Redesigning a minibinder against an HxlR-type helix-turn-helix protein

The surface this binder covers is mostly helical, with nonpolar side chains lying among charged ones and short loops. It belongs to an HTH hxlR-type domain-containing protein from Bacteroidota, and the binder is a 64-residue chain with two helices. All structures and outcomes here are computed predictions that no experiment has tested.

Target sequence: MRHTYHDIECCAAKVALDQISGKWKPIIIFHLSAGPRRFSELWREIPRVSKKVMLEQLRQLEAATLVERTVHNGFPPEVTYHLSGKGQQLAPILQQLEQWALTHIEGVVQIS

Starting binder: SKKEQKKELIKKIIKLIKIWQELVNEIKEEAKSGGNKEMKKKEIKFLTSLIKILKKMVKALKSS

Predicted complex (target, then binder):
């Protein structure tokens, strides 16, 4: 059965791209894949981005449920960001998309 | 329509490829200036893999 979800042009593909569409979002995801980070640690890794833009990118990733905040009670208080379960699944899905496209869309099968 | 949705998706993907390629170039220039060179190489590899996926999507969309 042919279903529009399986075509790259379908609404699901557009929705998925919209969740990571932003200059800085893939780099944020990349760094958080290595573990939780404080805002200052993330921002230090990506000095080209302003603080305001970085916070907005993080807010959008939170709204997409790809990133979560944890407030650590203590003195001083500490806030960290980490990938959600959904976010942790996204990186290997992107890698699988490349493999899937090589198998099905380009018509080229890699020699094993 | 499906044809219009495909054209809109292709345009969005091409724009994103350009934006992420610009970021790759910026990171490459920073790596030449020194600093965290190993981390920047990993960032470039990750972004380049995403760009590669997007380029394949455009090619598939145009040929369908």
């Amino acid at each position: 059965m042919r279903h529009t979800y399986h075509d790259i042009e379908c609404c699901a593909a557009k929705v998925a791209l919209d969740q990571i569409s932003g200059k800085w979002k893939p780099i944020i995801i990349f760094h958080l894949s290595a573990g939780p980070r404080r805002f200052s640690e993330l921002w230090r890794e990506i000095p080209r981005v302003s603080k305001k833009v970085m916070l907005e990118q993080l807010r959008q990733l939170e709204a997409a449920t790809l990133v979560e905040r944890t407030v650590h009670n203590g003195f001083p208080p500490e806030v960290t960001y980490h990938l959600s379960g959904k976010g942790q699944q996204l990186a290997p899905i992107l890698q699988q998309l490349e493999q899937w496209a090589l198998t099905h869309i380009e018509g080229v099968v890699q020699i094993s | 329509s499906k044809k219009e949705q495909k054209k809109e998706l292709i345009k969005k993907i091409i724009k994103l490829i350009k934006i992420w390629q610009e970021l790759v170039n910026e990171i490459k220039e920073e790596a030449k200036s020194g600093g965290n060179k190993e981390m920047k190489k990993k960032e470039i590899k990750f972004l380049t893999s995403l760009i590669k996926i997007l380029k394949k999507m455009v090619k598939a969309l145009k040929s369908s």

At the outset, the binder's first helix runs from target Lys14 past Lys23 to Arg48, and its second lies over target Pro26, Phe30, His31 and Leu97. Every replacement is in the binder, and each mutant is built on and compared with the best design so far.

How does predicted affinity change with E8K+M39Y+K56R? It falls, so the starting design stays. Binder Tyr39 rests on target Phe30 and His31 just as methionine does, position 8 has no lasting contact either way, and Arg56 gives up a faint touch on target Ile105. These small differences do not explain the decline.

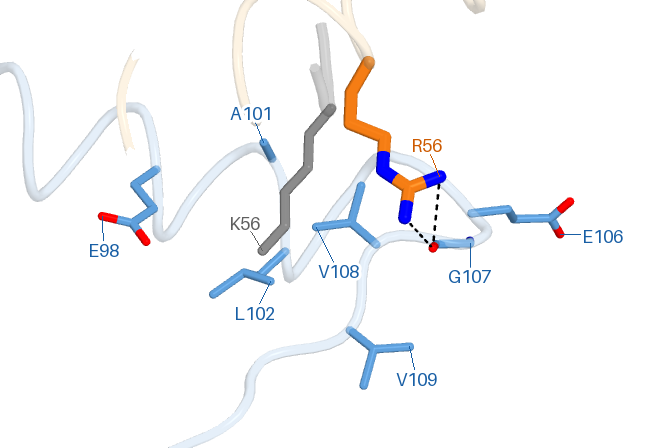
K56R near target Glu98, Ala101 and Leu102, with the old side chain gray, the new one orange and target residues blue. In every panel, a dashed line is a polar contact in that particular model; the discussion ignores those that don't recur across predictions.

A colleague expects Q5E+K56Y to bind more poorly; does the prediction agree? No, predicted binding is stronger, and both replacements are kept. Binder Tyr56 lies against target Trp100, whereas lysine only grazes target Ile105. Position 5 makes no stable contact, so the aromatic pairing is the likelier cause, though the binder also shifts and its Lys12 loses a salt bridge to target Asp18.

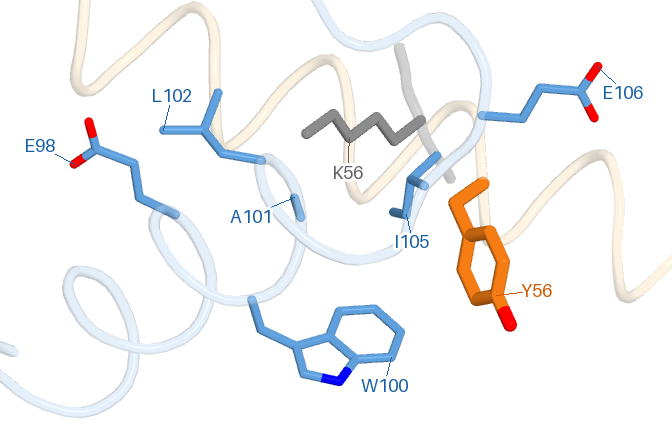
K56Y with target Trp100 and Ile105.

Is F46Y+Y56N predicted to be the better binder? No, it is predicted worse and is dropped. Binder Tyr46 adds a hydrogen bond to the backbone of target Pro26 but loses phenylalanine's contact with target Leu94. Binder Asn56 leaves target Trp100 and merely brushes Val108. Either loss could matter.

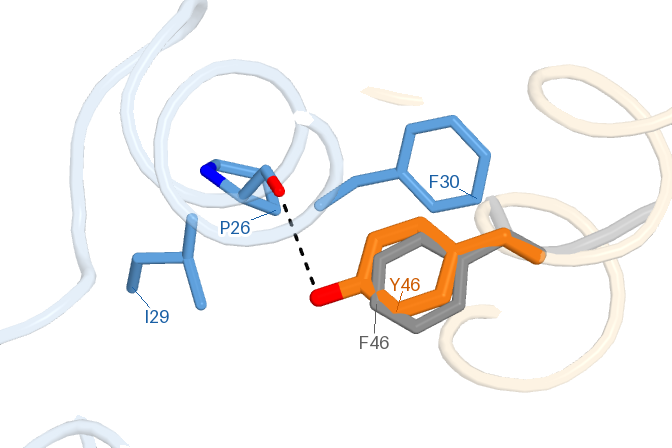
F46Y with target Pro26, Ile29 and Phe30, the old binder overlaid on the new pose.

Should I prioritize K2A+I13A+F46Y? Yes, predicted binding rises, and all three carry forward. This time binder Tyr46 bonds to the backbone of target Pro26 while keeping Phe30 and Leu94. Binder Ala2 grazes target Cys10. Binder Ala13 hardly reaches target Leu17, which isoleucine presses against, but binder Lys12 now covers it. The smaller residue may let the helix settle closer, although no single replacement can be credited.

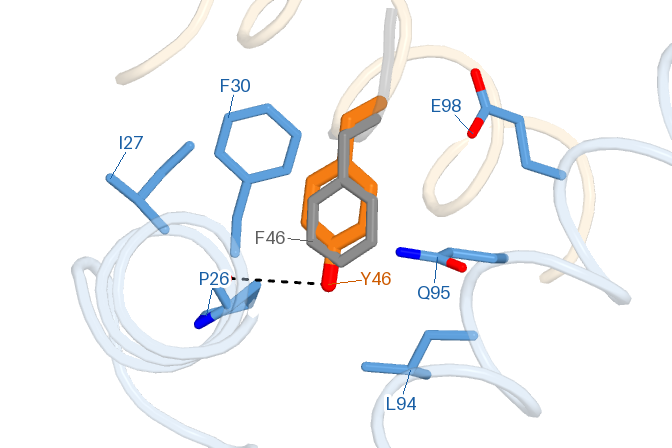
F46Y with target Pro26, Phe30 and Leu94.

What is the predicted effect of A13N+L16V? Negative, and by a wide margin. Both binder positions lose target Leu17, leaving Val16 with only target Ser21. The pose shifts, and binder Lys12 also slips off Leu17. A polar amide and a shorter, branched side chain probably cover this nonpolar spot poorly.

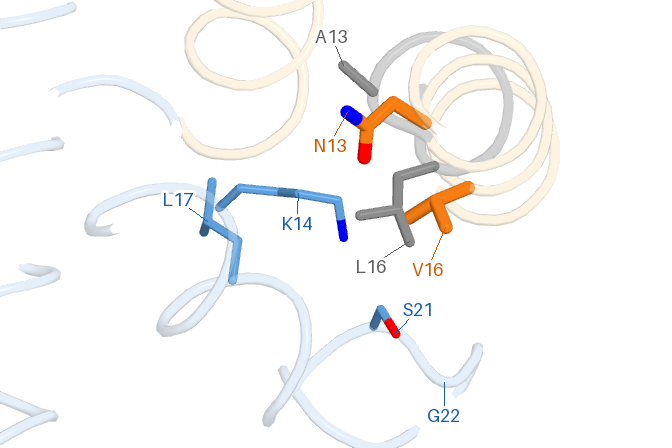
L16V and A13N with target Leu17 and Ser21.

What happens to predicted affinity with A13Q+I27Q? It falls sharply. The mutant cannot be placed reliably, so its contacts are unknown. Beforehand, binder Ala13 just reaches target Leu17 and binder Ile27 has no regular partner. Both amides tried at position 13 accompany large losses, suggesting a preference for nonpolar residues, but neither is tested alone.

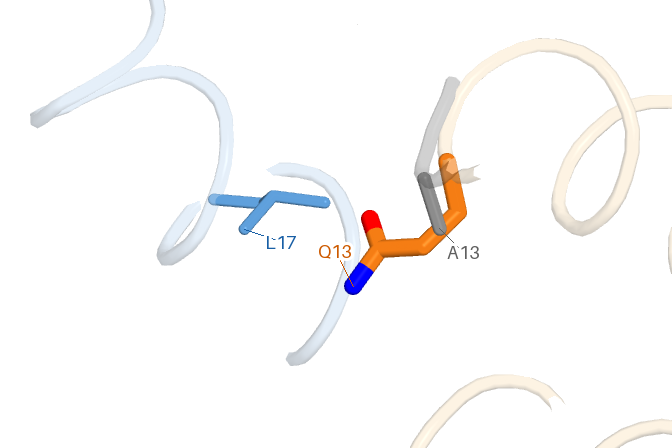
A13Q beside target Leu17, with the mutant overlaid on the earlier pose.

Is I19Q+W20M a weaker binder, as my colleague suspects? Yes, it is predicted to be much weaker. Binder Gln19 keeps isoleucine's contact with target Lys23, which directs suspicion to position 20. There, tryptophan fits against target Ile20 and Pro26 and hydrogen bonds to the backbone of Gly22. Methionine has neither the broad ring nor its NH donor, and only skims Pro26.

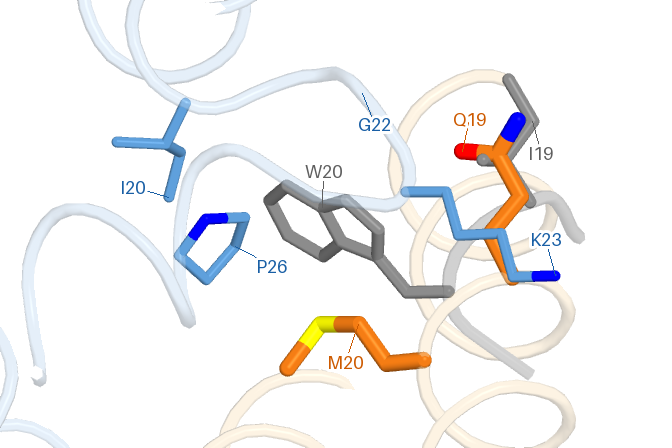
W20M and I19Q with target Ile20, Gly22, Lys23 and Pro26.

Does K12R+E26Y come out ahead in predicted binding? No, it is far behind, with no dependable pose. In the parent, binder Lys12 forms a salt bridge with target Asp18, and binder Glu26 forms one with target Lys23. Arginine preserves its charge while tyrosine does not, making position 26 the more plausible culprit.

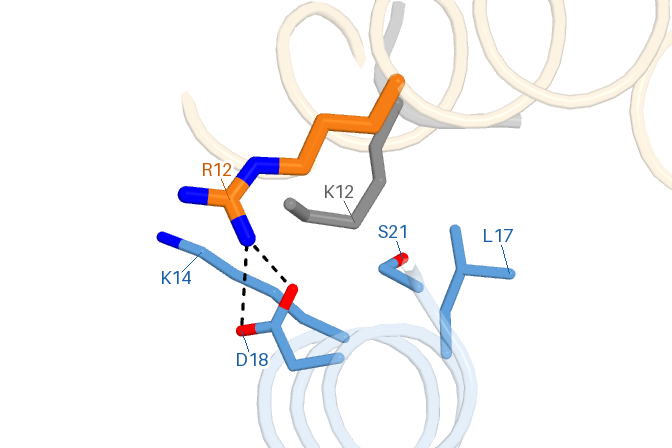
K12R with target Leu17 and Asp18.

Does K12L+L47V deserve priority for making? Yes, predicted binding improves, and this becomes the best design so far. Binder Leu12 still contacts target Leu17 and Asp18, so the salt bridge appears dispensable, perhaps because leucine covers Leu17 well. Binder Val47 keeps target Ile27 but lets go of Pro26, and binder Glu8 now meets target Lys14.

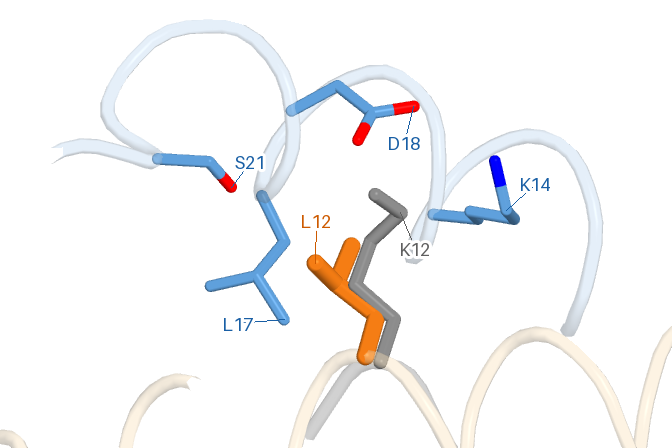
K12L with target Lys14, Leu17 and Asp18.

Put briefly, how does E8K+Y56D affect predicted binding? Very negatively. Binder Lys8 lies against target Lys14 as glutamate does, though their charges now match. Binder Asp56 scarcely touches target Trp100, whereas tyrosine rests on both Trp100 and Ile105. A short, charged side chain seems a poor match for those nonpolar neighbours.

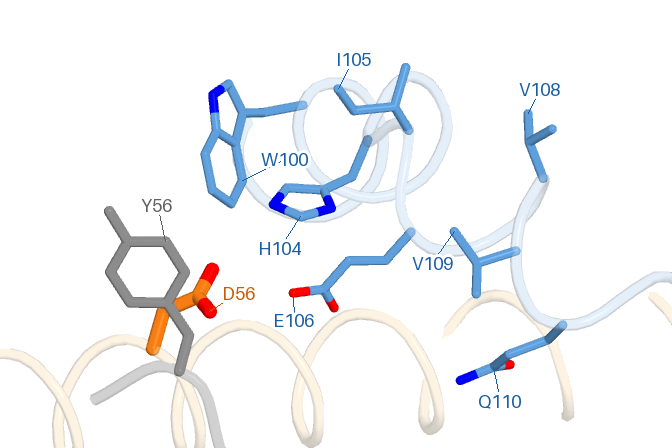
Y56D with target Trp100 and Ile105.

Which way does L9E+L12D move predicted affinity? Down. Binder Leu9 sits on target Ala13 and Lys14, but glutamate only brushes Cys10 and Lys14. Binder Asp12 loses target Leu17 and Asp18 altogether. The likely costs are lost nonpolar packing and a negative charge near Asp18.

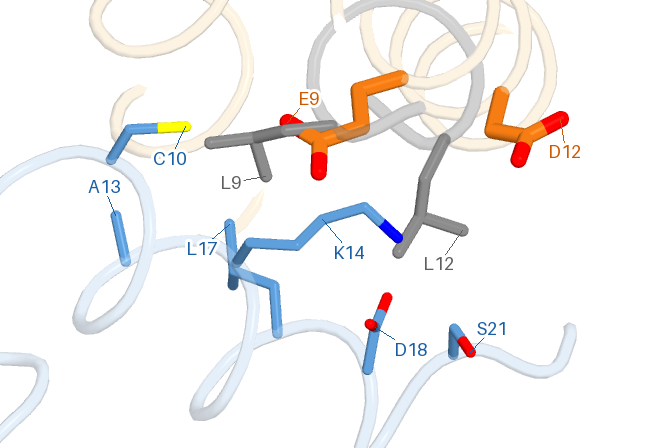
L9E and L12D with target Ala13, Lys14, Leu17 and Asp18.

My colleague thinks E5M+L23Y weakens binding; is that the prediction? Yes, and the predicted loss is large. Binder Met5 turns glutamate's glancing contacts into packing on target Cys10, Cys11 and Lys14. Binder Tyr23 keeps target Trp24 and Ile27 but loses leucine's contact with target Lys23. The ring may be too bulky, though the contacts hardly explain so large a drop.

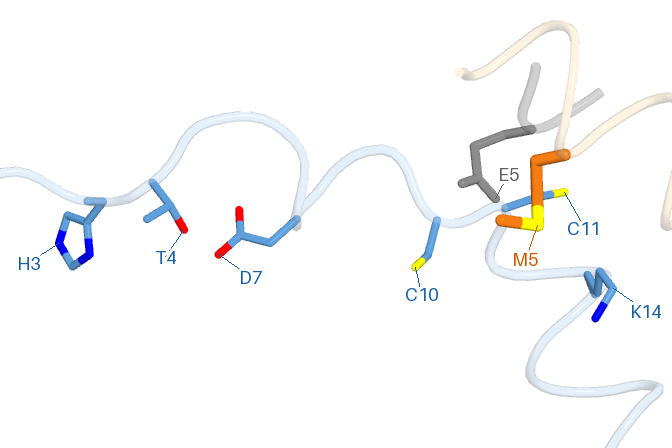
E5M with target Cys10, Cys11 and Lys14.

Is L12I+Y46D the stronger binder in the prediction? No, it is far weaker, and its position on the target is uncertain. Isoleucine changes the shape of binder Leu12, beside target Leu17. The more drastic change is probably binder Asp46, a charge replacing the ring that covers target Pro26, Phe30 and Leu94.

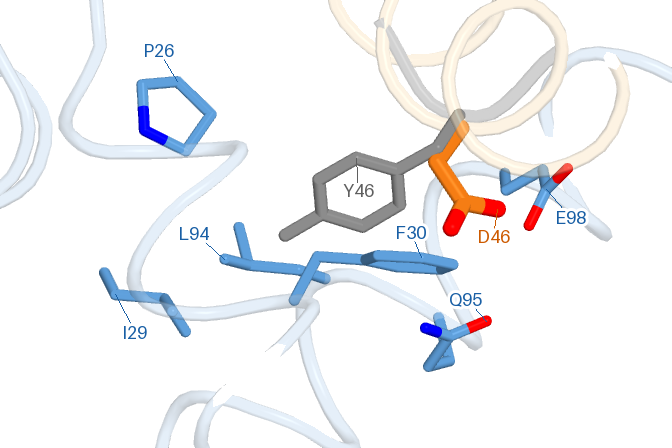
Y46D with target Pro26, Phe30 and Leu94, the mutant overlaid on the earlier pose.

Should E26Q+I53R be high on my list? No, predicted binding falls steeply, and no trustworthy pose emerges. Binder Gln26 lacks the charge that pairs with target Lys23, while binder Arg53 brings a charge where isoleucine meets target Leu97, Ala101 and Ile105. Either could be responsible.

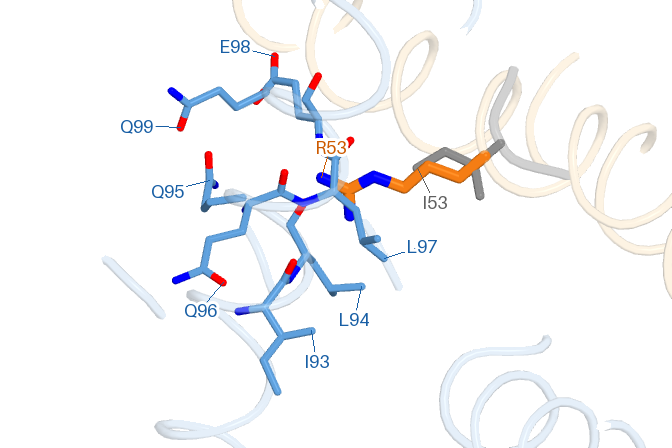
I53R near target Leu94, Leu97 and Glu98, with the mutant overlaid on the earlier pose.

What is the predicted effect of E8K+Y56N? Positive, and both replacements are kept. Binder Lys8 stays on target Lys14. The pose shifts, with binder Asn56 leaving target Trp100 and Ile105 to hydrogen bond with Glu98, while binder Leu9 picks up Trp100. This mutant differs from E8K+Y56D only at position 56, so asparagine outperforms aspartate, plausibly because its amide can donate a bond to Glu98, which would repel an acid. The earlier Y56N mutant lacks that bond, so the benefit seems to depend on context.

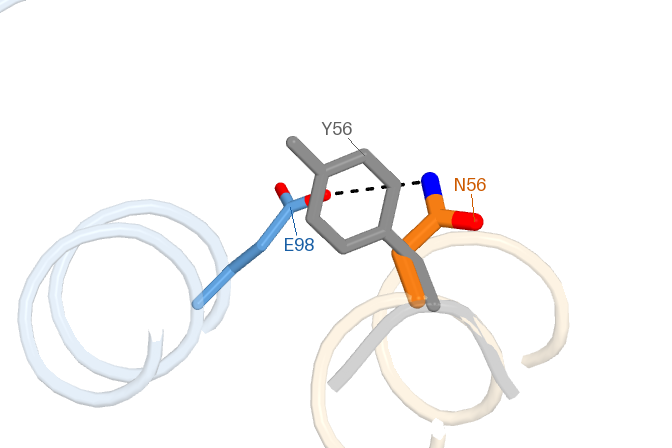
Y56N with target Glu98, the old binder overlaid on the new pose.

How does predicted affinity respond to E43G+L50V? It drops a long way, and the binding arrangement is unresolved. Glycine removes the side chain with which binder Glu43 lies on target Phe30 and hydrogen bonds to His31, and it may loosen the helix. Valine shortens binder Leu50, which reaches target Leu90, Ala91 and Leu94. Their separate costs are unknown.

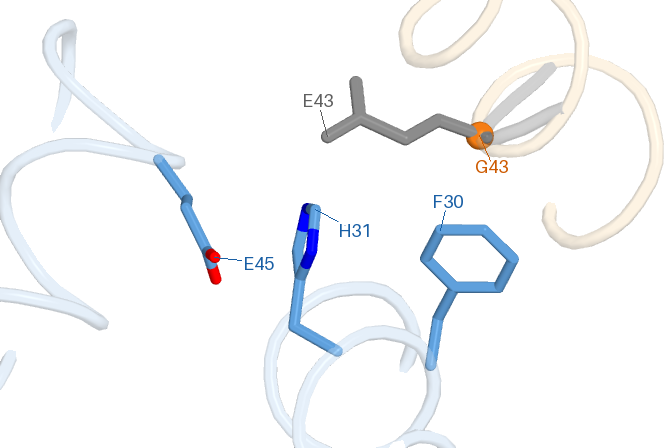
E43G with target Phe30 and His31, the mutant overlaid on the earlier pose.

Would K3Y+W20Q bind more poorly, as my colleague believes? Yes, much more poorly in the prediction. Binder position 3 stays out of steady contact. Binder Gln20 touches target Pro26 and bonds to the backbone of Lys23, but loses tryptophan's packing on Ile20 and its bond to Gly22. Together with the methionine mutant, this suggests that the large ring matters.

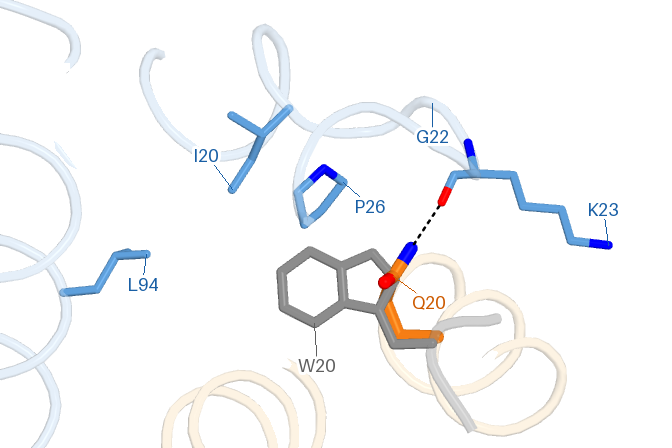
W20Q with target Ile20, Gly22, Lys23 and Pro26.

The best design overall is the one that adds E8K+Y56N. It differs from the start by K2A+Q5E+E8K+K12L+I13A+F46Y+L47V+K56N, is predicted to bind far better, and has a confidently modelled interface.

Final binder: SAKEEKKKLIKLAIKLIKIWQELVNEIKEEAKSGGNKEMKKKEIKYVTSLIKILKNMVKALKSS

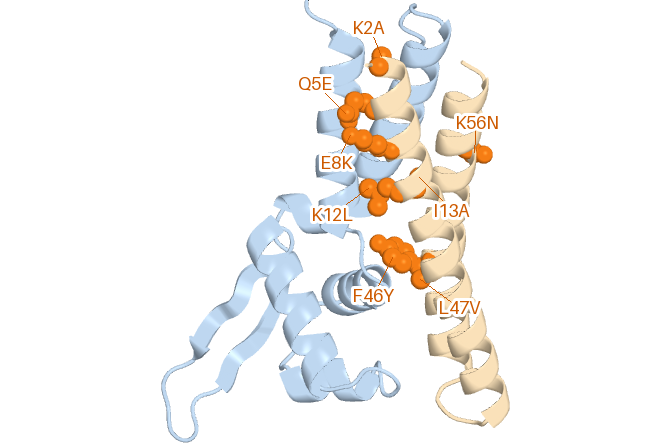
The whole final complex, with the target pale blue, the binder pale orange and side chains that differ from the start as orange spheres.

Although the replacements were always tested in groups, the predictions favor a nonpolar core with polar partners around it. On the binder's first helix, they favor tryptophan at 20 against target Ile20, Gly22 and Pro26, leucines at 9, 12 and 16 along target Ala13 to Ser21, a small nonpolar residue at 13, and leucine at 23 by target Trp24. On the second, they favor an aromatic ring at 46 over target Pro26 and Phe30, with leucine at 50 and isoleucine at 53 near target Leu94.

The favored polar pairs are binder Glu26 with target Lys23, binder Glu43 with target His31 and, in the final pose, binder Asn56 with target Glu98. The predictions argue against replacing binder Trp20 or neutralizing binder Glu26, and against amides at 13, acids at 9, 12, 46 or 56, tyrosine at 23, glycine at 43 and arginine at 53.